Q: The starting design is a 64-residue minibinder against a DUF5606 domain-containing protein from a Flavobacteriales bacterium.

Target: MNLEGIIAITGKAGLFKVISQGNNAVIVESLTDKKRMPITARYQANTLEEIGIYTLEDTTPLSEIFDTISKKENAKQSIDHKVSKEELINYFEEILPNYDEERVYISDIKKVIQWYNALQTAGLIELPKAEKKTPKKKETTEKV

Starting binder: QFARVPSEATRRLRRELRRAARYYFRRGDLEGFLRFFRARSSRIKSPALQLEVLRMIEDYRRRQ

Co-folded model of the target and the binder:
């Protein structure tokens, strides 16, 4: 999963891709509507490629978690991040059974699922090799 | 919260930029820092580091 240049900006919906950096602003482009905007030192953002989820033994990069979700969902949308706390926990335990429940909050789980779904809508989710989902139809035999 | 897992290249660049900021800003030389930063901007691929550089510049300006 390639997350290069992808950020989540605090207080703004959706994900953005960094386009360029100047002395006073970073120019980003929304993955939703493709509109560009400058962001400045006053903004807070998560760089998706540089963060991960705490586990009991180490950490798991977010890119690896998205690959696992993609494999489970066949590169389609995941669950709605607004489902109950219990559903979120059960779902995330399937994705990352050894996650550190003392450090990983429900809000973090919601963000991971929400970000996966935003990436999927933007066409950035890749099938990490479990592409058996679209078995070839037998259309090759047309026919006679 | 989320764990931080930056690449080694980004960690090294962050150290370089923080050292440069200390050196140039202590001397009141914003332009020197900007030249240092621009010379490396093509290697600064991390959005988090890009924003950190903007904060270094803004923090310096506010204290002047």
């Amino acid at each position: 999963m390639n997350l290069e240049g992808i950020i989540a900006i605090t207080g703004k919906a959706g994900l953005f891709k960094v386009i360029s950096q100047g002395n006073n602003a970073v120019i980003v482009e929304s993955l939703t509507d493709k509109k560009r905007m400058p962001i400045t030192a006053r903004y807070q953002a998560n760089t998706l490629e540089e963060i991960g989820i705490y586990t009991l033994e180490d950490t798991t990069p977010l890119s690896e978690i998205f690959d696992t979700i993609s494999k489970k969902e066949n590169a389609k949308q995941s669950i709605d991040h607004k489902v109950s706390k219990e559903e979120l926990i059960n779902y995330f335990e399937e994705i990352l059974p050894n996650y550190d429940e003392e450090r990983v909050y429900i809000s973090d789980i919601k963000k991971v699922i929400q970000w996966y779904n935003a990436l999927q809508t933007a066409g950035l989710i890749e099938l990490p090799k479990a592409e058996k989902k679209t078995p070839k139809k037998k259309e090759t035999t047309e026919k006679v | 919260q989320f764990a931080r897992v930056p690449s080694e290249a980004t960690r090294r660049l962050r150290r370089e930029l923080r050292r440069a900021a200390r050196y140039y800003f202590r001397r009141g030389d914003l332009e020197g820092f900007l030249r240092f930063f621009r010379a490396r901007s093509s290697r600064i691929k991390s959005p988090a580091l890009q924003l950190e550089v903007l904060r270094m510049i803004e923090d310096y300006r506010r204290r002047q």

How does it sit?

A: Its N-terminal loop pairs backbones with target Glu50 and Gly52, placing binder Phe2 among target Ile51, Ile53, Val112 and Trp115. Helix 3 adds binder Pro47, Leu51 and Leu54. All structures and binding outcomes here are computed, not measured. Each round makes replacements in the parent, the best binder so far.

Q: Is p.Pro47His/p.Arg55Trp a tighter or looser binder than the parent?

A: Far looser, by prediction. In helix 3, Pro47 rests against target Ile7 and Val18, while Arg55 hydrogen-bonds to the backbone of target Ala41 and Tyr43. The variant has no reliable pose. Bulky rings may suit neither site, but their effects cannot be separated.

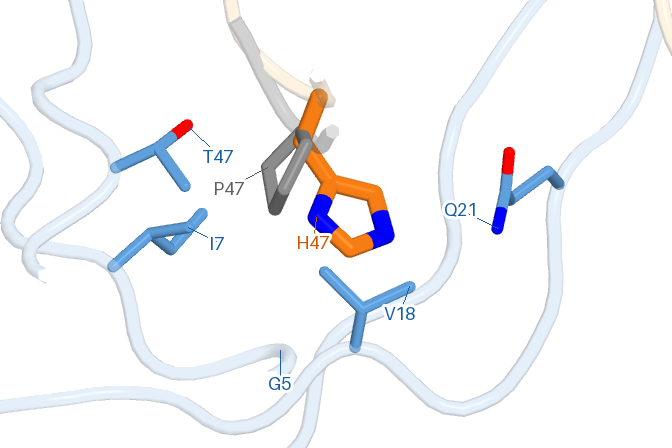
Binder p.Pro47His near target Ile7, Val18 and Thr47, with the old side chain gray, the new one orange and target residues blue. Each close-up shows one of several predicted models, with close polar atoms joined by dashes; a bond that most other predictions lack is treated as absent in the text.

Q: True or false: p.Val5Met/p.Ser41Gln/p.Glu58Asp would favor binding.

A: True in the model, and this becomes the parent. Loop residue Met5 keeps the backbone bond to target Glu50 and reaches target Thr59 and Pro61. In helix 2, Gln41 gains bonds to the backbone of target Gln21 and Gly22; in helix 3, Asp58 settles against target Ala41. Longer reach at 5 and 41 plausibly helps, though neither is isolated.

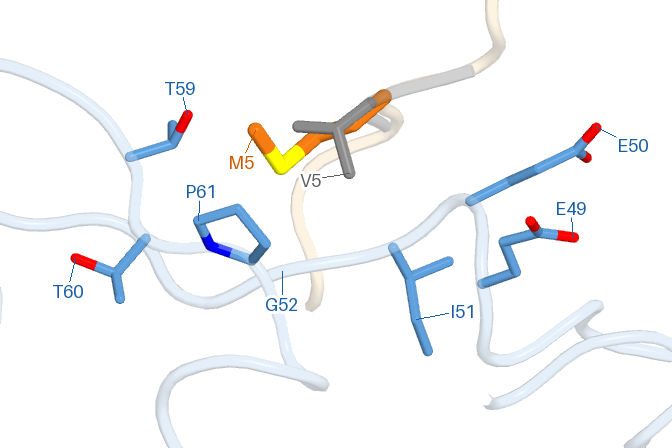
Binder p.Val5Met beside target Glu50, Ile51, Thr59 and Pro61.

Q: Is p.Ala3Gln/p.Phe37Pro/p.Arg55Glu predicted to bind more strongly?

A: No, it appears to bind more weakly. Binder Gln3 adds a hydrogen bond to target Tyr54, and binder Glu55 still meets target Ala41. However, binder Arg4 and Gln50 lose bonds, and binder Arg38 leaves target Asn23. Proline, lacking a backbone NH, may distort helix 2.

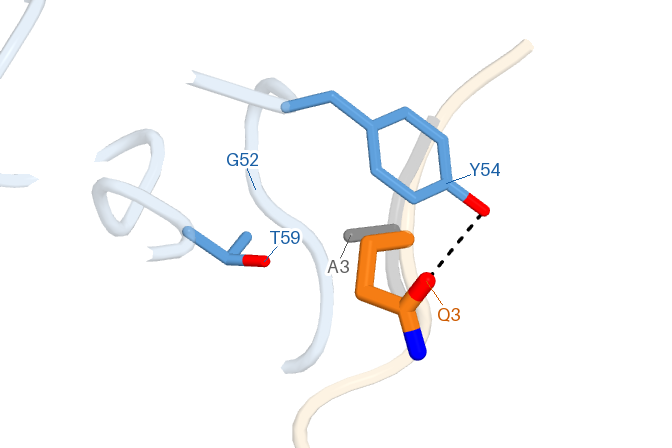
Binder p.Ala3Gln beside target Gly52, Tyr54 and Thr59.

Q: Does p.Ala3Ile/p.Gln41Ser/p.Leu51Ala tighten or loosen the modelled complex?

A: It loosens it greatly, leaving no dependable pose. The parent's Leu51 covers target Val26 and Ile39, and its Gln41 reaches the target backbone; shortening both probably sacrifices those contacts. Branched isoleucine might also hinder binder position 3 in pairing with target Gly52.

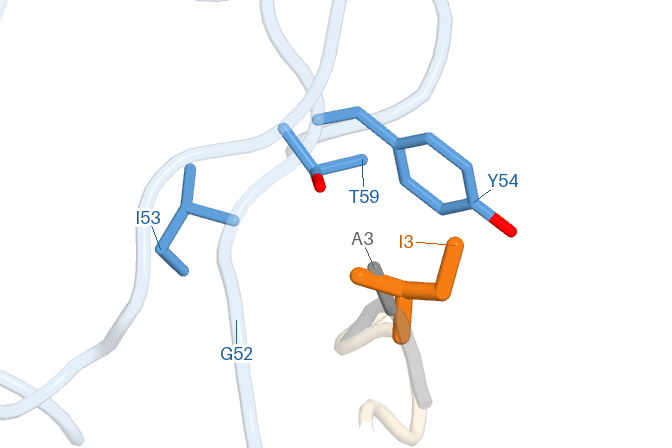
Binder p.Ala3Ile near target Gly52, Ile53, Tyr54 and Thr59.

Q: Does p.Gln50Asn/p.Leu54Met undermine what the parent does well?

A: No, it improves predicted binding and is carried forward. In helix 3, Asn50 preserves the contacts with target Gln21, Gly22 and Val26. Binder Met54 keeps target Asn24 and Ala25 and adds Asn23, Thr40 and Ala41. Flexible methionine may follow this surface better, although the gain belongs to the pair.

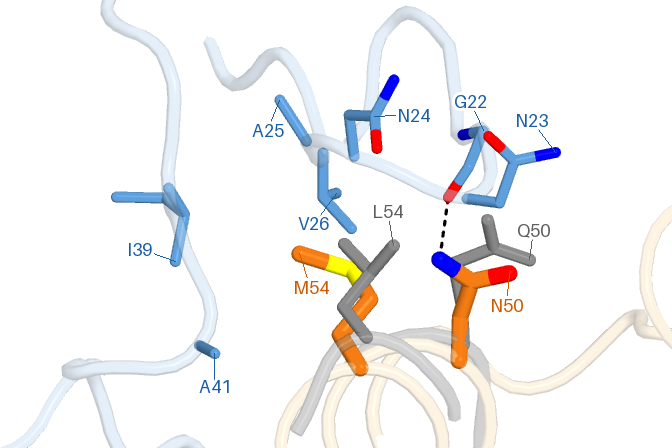
Binder p.Gln50Asn/p.Leu54Met near target Gly22 through Val26, Ile39 and Ala41.

Q: Claim: p.Gln41Asn/p.Asn50Tyr and the parent bind about equally. True or false?

A: False; the variant is predicted to bind worse. Binder Tyr50 bonds to the backbone of target Gln21 as well as Gly22, but the shorter Asn41 gives up packing against that glycine. Binder Phe37 and Met54 both lose target Asn23, suggesting a poorer fit around this target loop.

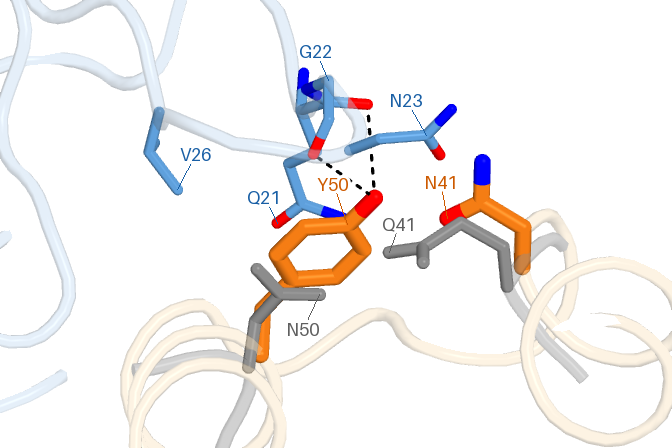
Binder p.Gln41Asn/p.Asn50Tyr beside target Gln21, Gly22, Asn23 and Val26.

Q: Is p.Asn50Ser/p.Arg55Pro tighter or looser than the parent?

A: Much looser in the model. Binder Ser50 bonds to target Gln21 but loses target Val26 and Gly22. Binder Pro55 drops arginine's bond to the backbone of target Tyr43 and may bend helix 3, which would fit the contacts also lost at binder Ala48 and Asp58.

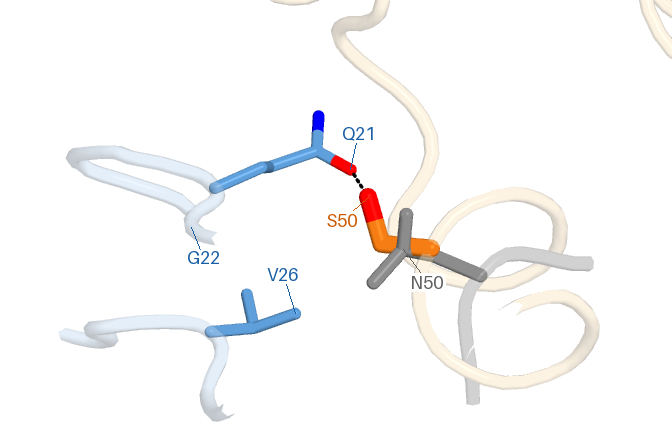
Binder p.Asn50Ser beside target Gln21, Gly22 and Val26.

Q: True or false: p.Gln41Tyr/p.Ile44Lys/p.Met54Phe would favor binding.

A: False; it is expected to disfavor binding strongly. Binder Phe54 adds target Val26, and binder Tyr41 shifts from target Gly22 to Gln21. But binder loop position 44 loses its backbone bond to target Gln21, and binder Asn50 its bond to target Gly22. Extra packing apparently cannot compensate.

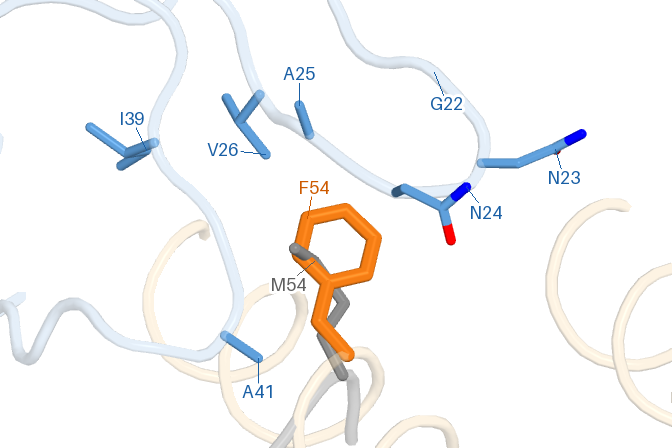
Binder p.Met54Phe near target Asn23, Asn24, Ala25, Val26 and Ala41.

Q: Is p.Gln1Thr/p.Phe2Gly/p.Ala48Val predicted to bind more strongly?

A: No, far more weakly, with no trustworthy pose. Glycine removes the ring lying against target Ile51, Ile53, Val112 and Trp115, a likely cause. The parent's Gln1 only grazes the target, but valine at binder position 48 could also disturb a backbone bond to target Thr47.

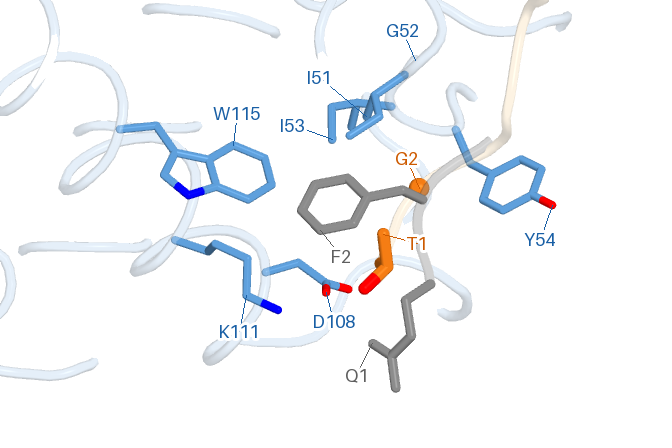
Binder p.Gln1Thr/p.Phe2Gly near target Ile51, Ile53, Asp108, Lys111 and Trp115.

Q: Does p.Gln1Gly/p.Met54Phe tighten or loosen the modelled complex?

A: It loosens it. Binder Gly1 makes backbone bonds to target Arg103 and Asp108, and binder Phe54 again adds target Val26. Yet binder Arg4 loses target Asn46, and binder Phe37 loses target Asn23. That last loss occurs in both Phe54 variants, so the rigid ring may displace its neighbors.

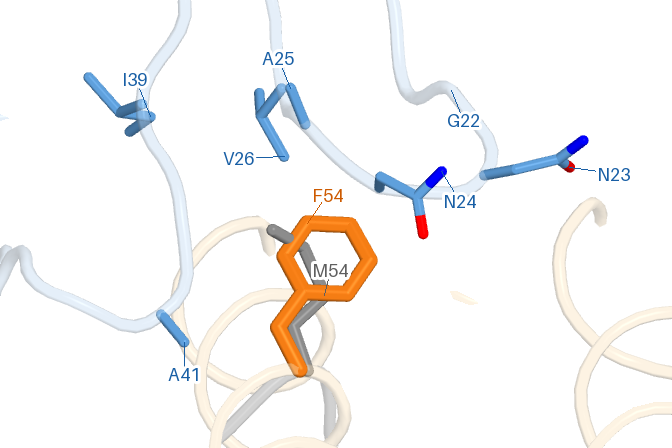
Binder p.Met54Phe with target Gly22 through Val26, Ile39 and Ala41.

Q: Does p.Met5Tyr/p.Ser46Ala undermine what the parent does well?

A: Yes, severely, according to the prediction. Binder Tyr5 retains methionine's contacts and adds packing against target Glu50. In the loop before helix 3, Ala46 touches that glutamate but lacks serine's hydroxyl to bond with it. Depriving a carboxylate of its partner may be costly, as may tyrosine's bulk.

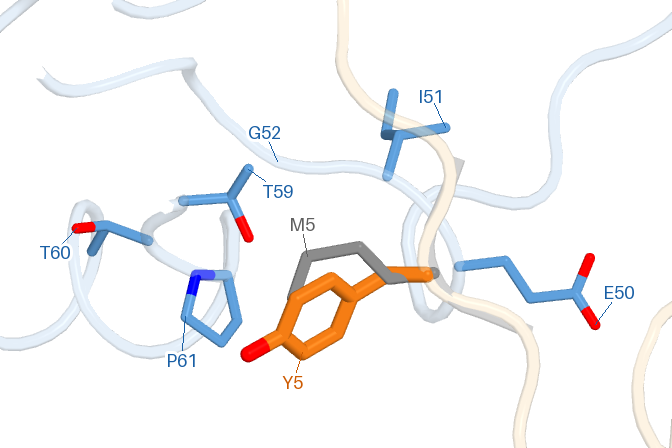
Binder p.Met5Tyr beside target Glu50, Ile51, Thr59 and Pro61.

Q: Claim: p.Arg4Tyr/p.Leu51Met/p.Met54Thr and the parent bind about equally. True or false?

A: False; predicted binding is far worse, and no convincing pose emerges. The replacements put at risk binder Arg4's bond to target Asn46, binder Leu51's fit against target Val26 and Ile39, and binder Met54's broad coverage. Threonine is short and a poor helix former, but the blame cannot be divided.

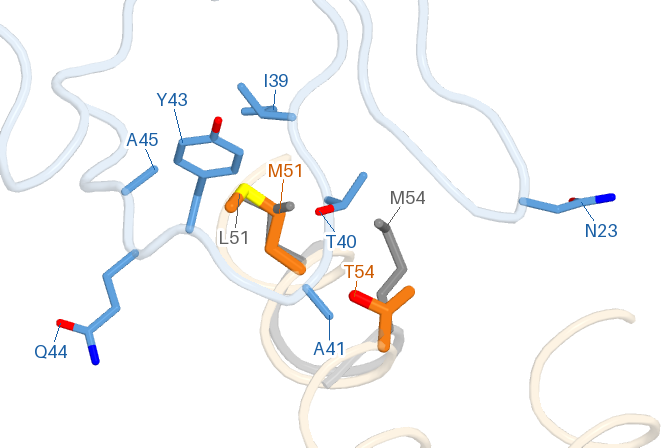
Binder p.Leu51Met/p.Met54Thr near target Asn23, Ile39, Thr40 and Ala41.

Q: Is p.Leu17Phe/p.Arg43Glu a tighter or looser binder?

A: Tighter, by prediction, and it becomes the parent. Neither position 17 in helix 1 nor 43 in helix 2 steadily touches the target, before or after. Binder Pro47 gains contact with target Gln21, but the contacts do not really explain the improvement. An effect on the binder's own fold is possible.

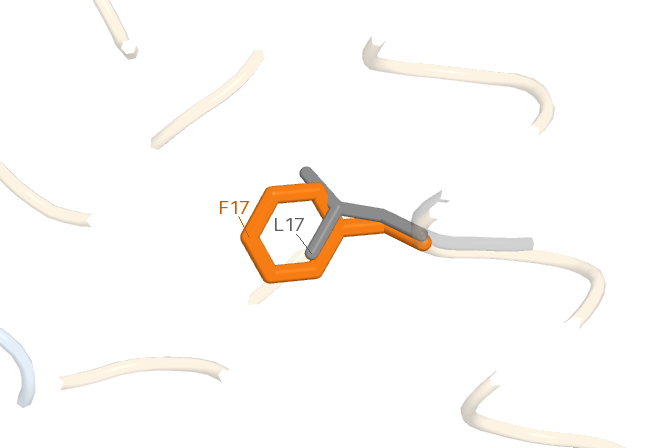
Binder p.Leu17Phe, with no target residue close enough to draw.

Q: True or false: p.Pro6Tyr/p.Ser46Tyr/p.Arg55Met would favor binding.

A: False; computed binding falls sharply. Both tyrosines lie against target Glu50, but binder Ser46's hydrogen bond to it disappears. Binder Met55 touches target Ala41 without arginine's bond to its backbone, and binder Pro47 loses target Gln21 and Thr47. Packing seems a poor substitute for these polar links.

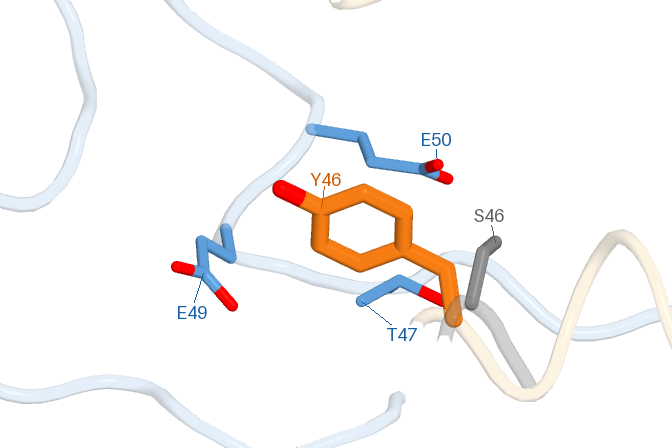
Binder p.Ser46Tyr beside target Thr47, Glu49 and Glu50.

Q: Is p.Ala3Arg/p.Ile44Met/p.Leu51Lys predicted to bind more strongly?

A: No, much more weakly, and it cannot be placed with confidence. Binder Lys51 would bring a charge against hydrophobic target Val26 and Ile39, a plausible penalty. The other replacements could disturb backbone bonds from binder positions 3 and 44 to target Gly52 and Gln21, respectively.

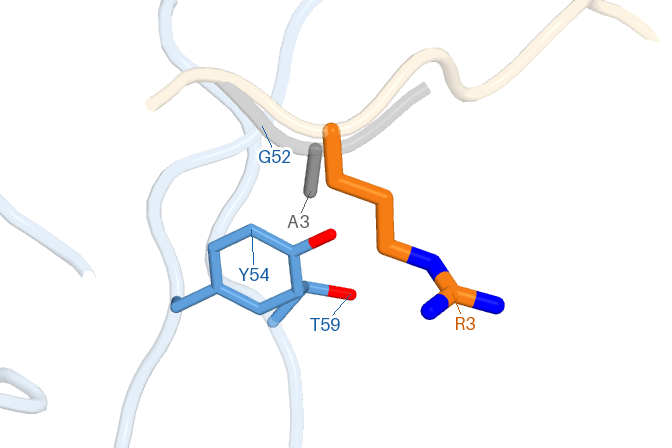
Binder p.Ala3Arg near target Gly52, Tyr54 and Thr59.

Q: Does p.Ala3Leu/p.Pro6Tyr tighten or loosen the modelled complex?

A: It loosens it. Binder Leu3 keeps alanine's partners, and binder Tyr6 meets target Glu50 more fully than proline does, while binder Arg55 loses its bond to target Ala41. The local contacts offer little explanation; perhaps proline helps hold the loop in shape.

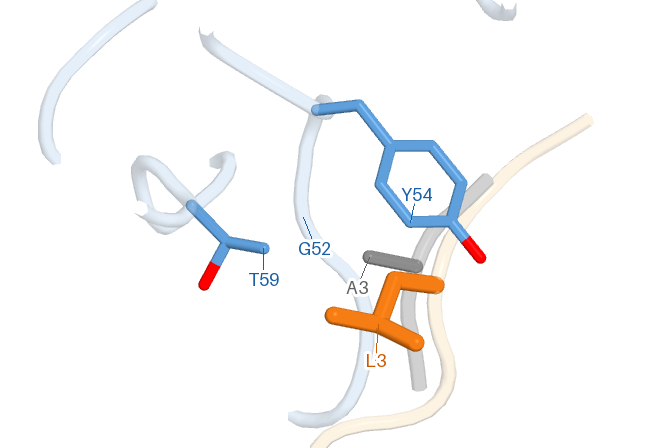
Binder p.Ala3Leu beside target Gly52, Tyr54 and Thr59.

Q: Does p.Phe37Tyr/p.Ala48Thr undermine what the parent does well?

A: No, it keeps pace in the prediction, and the parent stays. Binder Tyr37 still meets target Asn23, and Thr48, early in helix 3, adds hydrogen bonds to target Thr47. Losses elsewhere, including binder Ile44's bond to target Gln21 and binder Asp58's contact with target Ala41, may offset the gains.

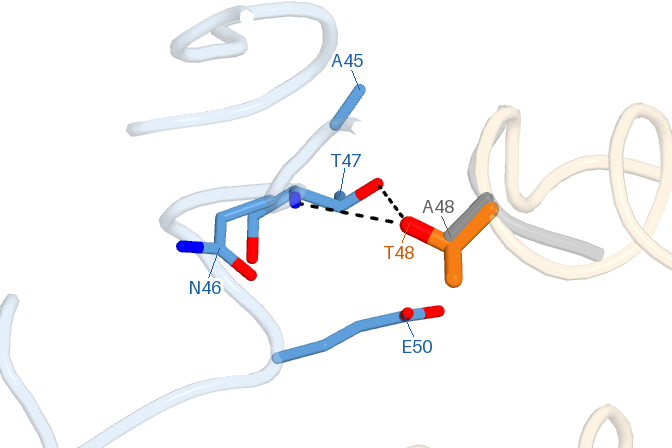
Binder p.Ala48Thr near target Ala45, Asn46, Thr47 and Glu50.

Q: Claim: p.Met5Val/p.Met54Leu and the parent bind about equally. True or false?

A: False; the variant binds worse in the model. Restoring these starting residues costs binder position 5 its contact with target Pro61, and binder position 54 its contacts with target Thr40 and Ala41. This supports the value of methionine's reach at one or both sites.

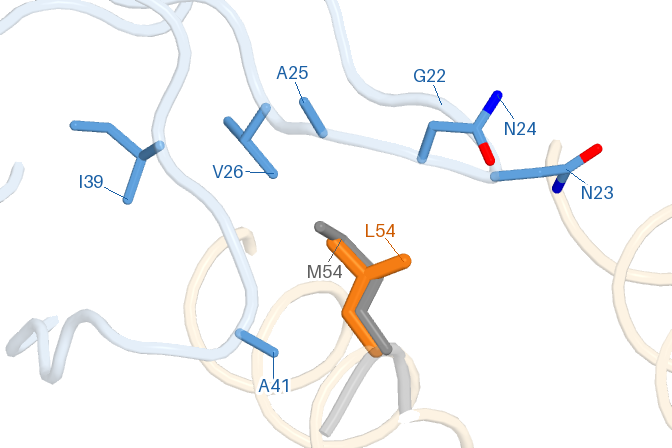
Binder p.Met54Leu near target Asn23, Asn24, Ala25 and Ala41.

Q: Which design is best overall?

A: The parent from round thirteen, predicted to bind far better than the start, with a confidently modelled interface. It carries p.Val5Met/p.Leu17Phe/p.Ser41Gln/p.Arg43Glu/p.Gln50Asn/p.Leu54Met/p.Glu58Asp.

Final binder: QFARMPSEATRRLRREFRRAARYYFRRGDLEGFLRFFRARQSEIKSPALNLEVMRMIDDYRRRQ

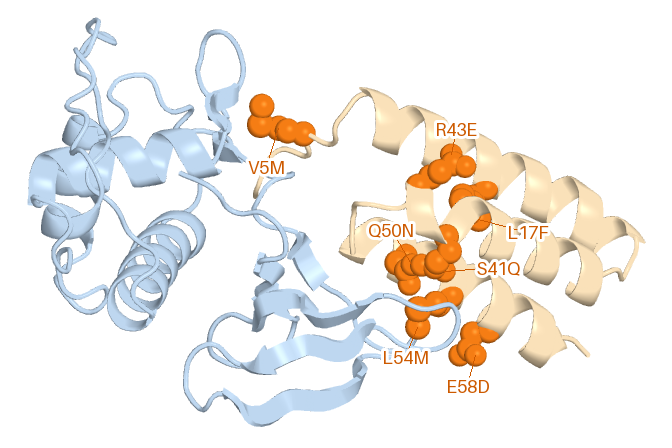
The whole final complex, with the target pale blue, the binder pale orange and side chains that differ from the start as orange spheres.

Q: What does this target want from a binder?

A: The predictions favor a loop paired with the backbone of target Glu50 and Gly52, carrying an aromatic Phe2 for the hydrophobic patch, a small Ala3 and a long, flexible Met5. On helix 3, they favor Pro47 against target Ile7 and Val18, Leu51 against target Val26 and Ile39, and Met54 spanning target Asn23 and Ala41.

Polar links surround that packing: binder Gln41, Asn50 and the Ile44 backbone engage target Gln21 through Asn23, binder Ser46 bonds to target Glu50, and binder Arg4 and Arg55 reach target Asn46 and Ala41. Binder Phe17 and Glu43 are favored together despite making no steady target contact.

Because replacements come in groups, each preference is an inference. The predictions disfavor variants that remove the binder's Phe2 ring or Ser46 hydrogen bond, shrink or charge Leu51, put proline within helices, or place aromatic rings at 50 or 54. New contacts often fail to pay when existing ones are lost.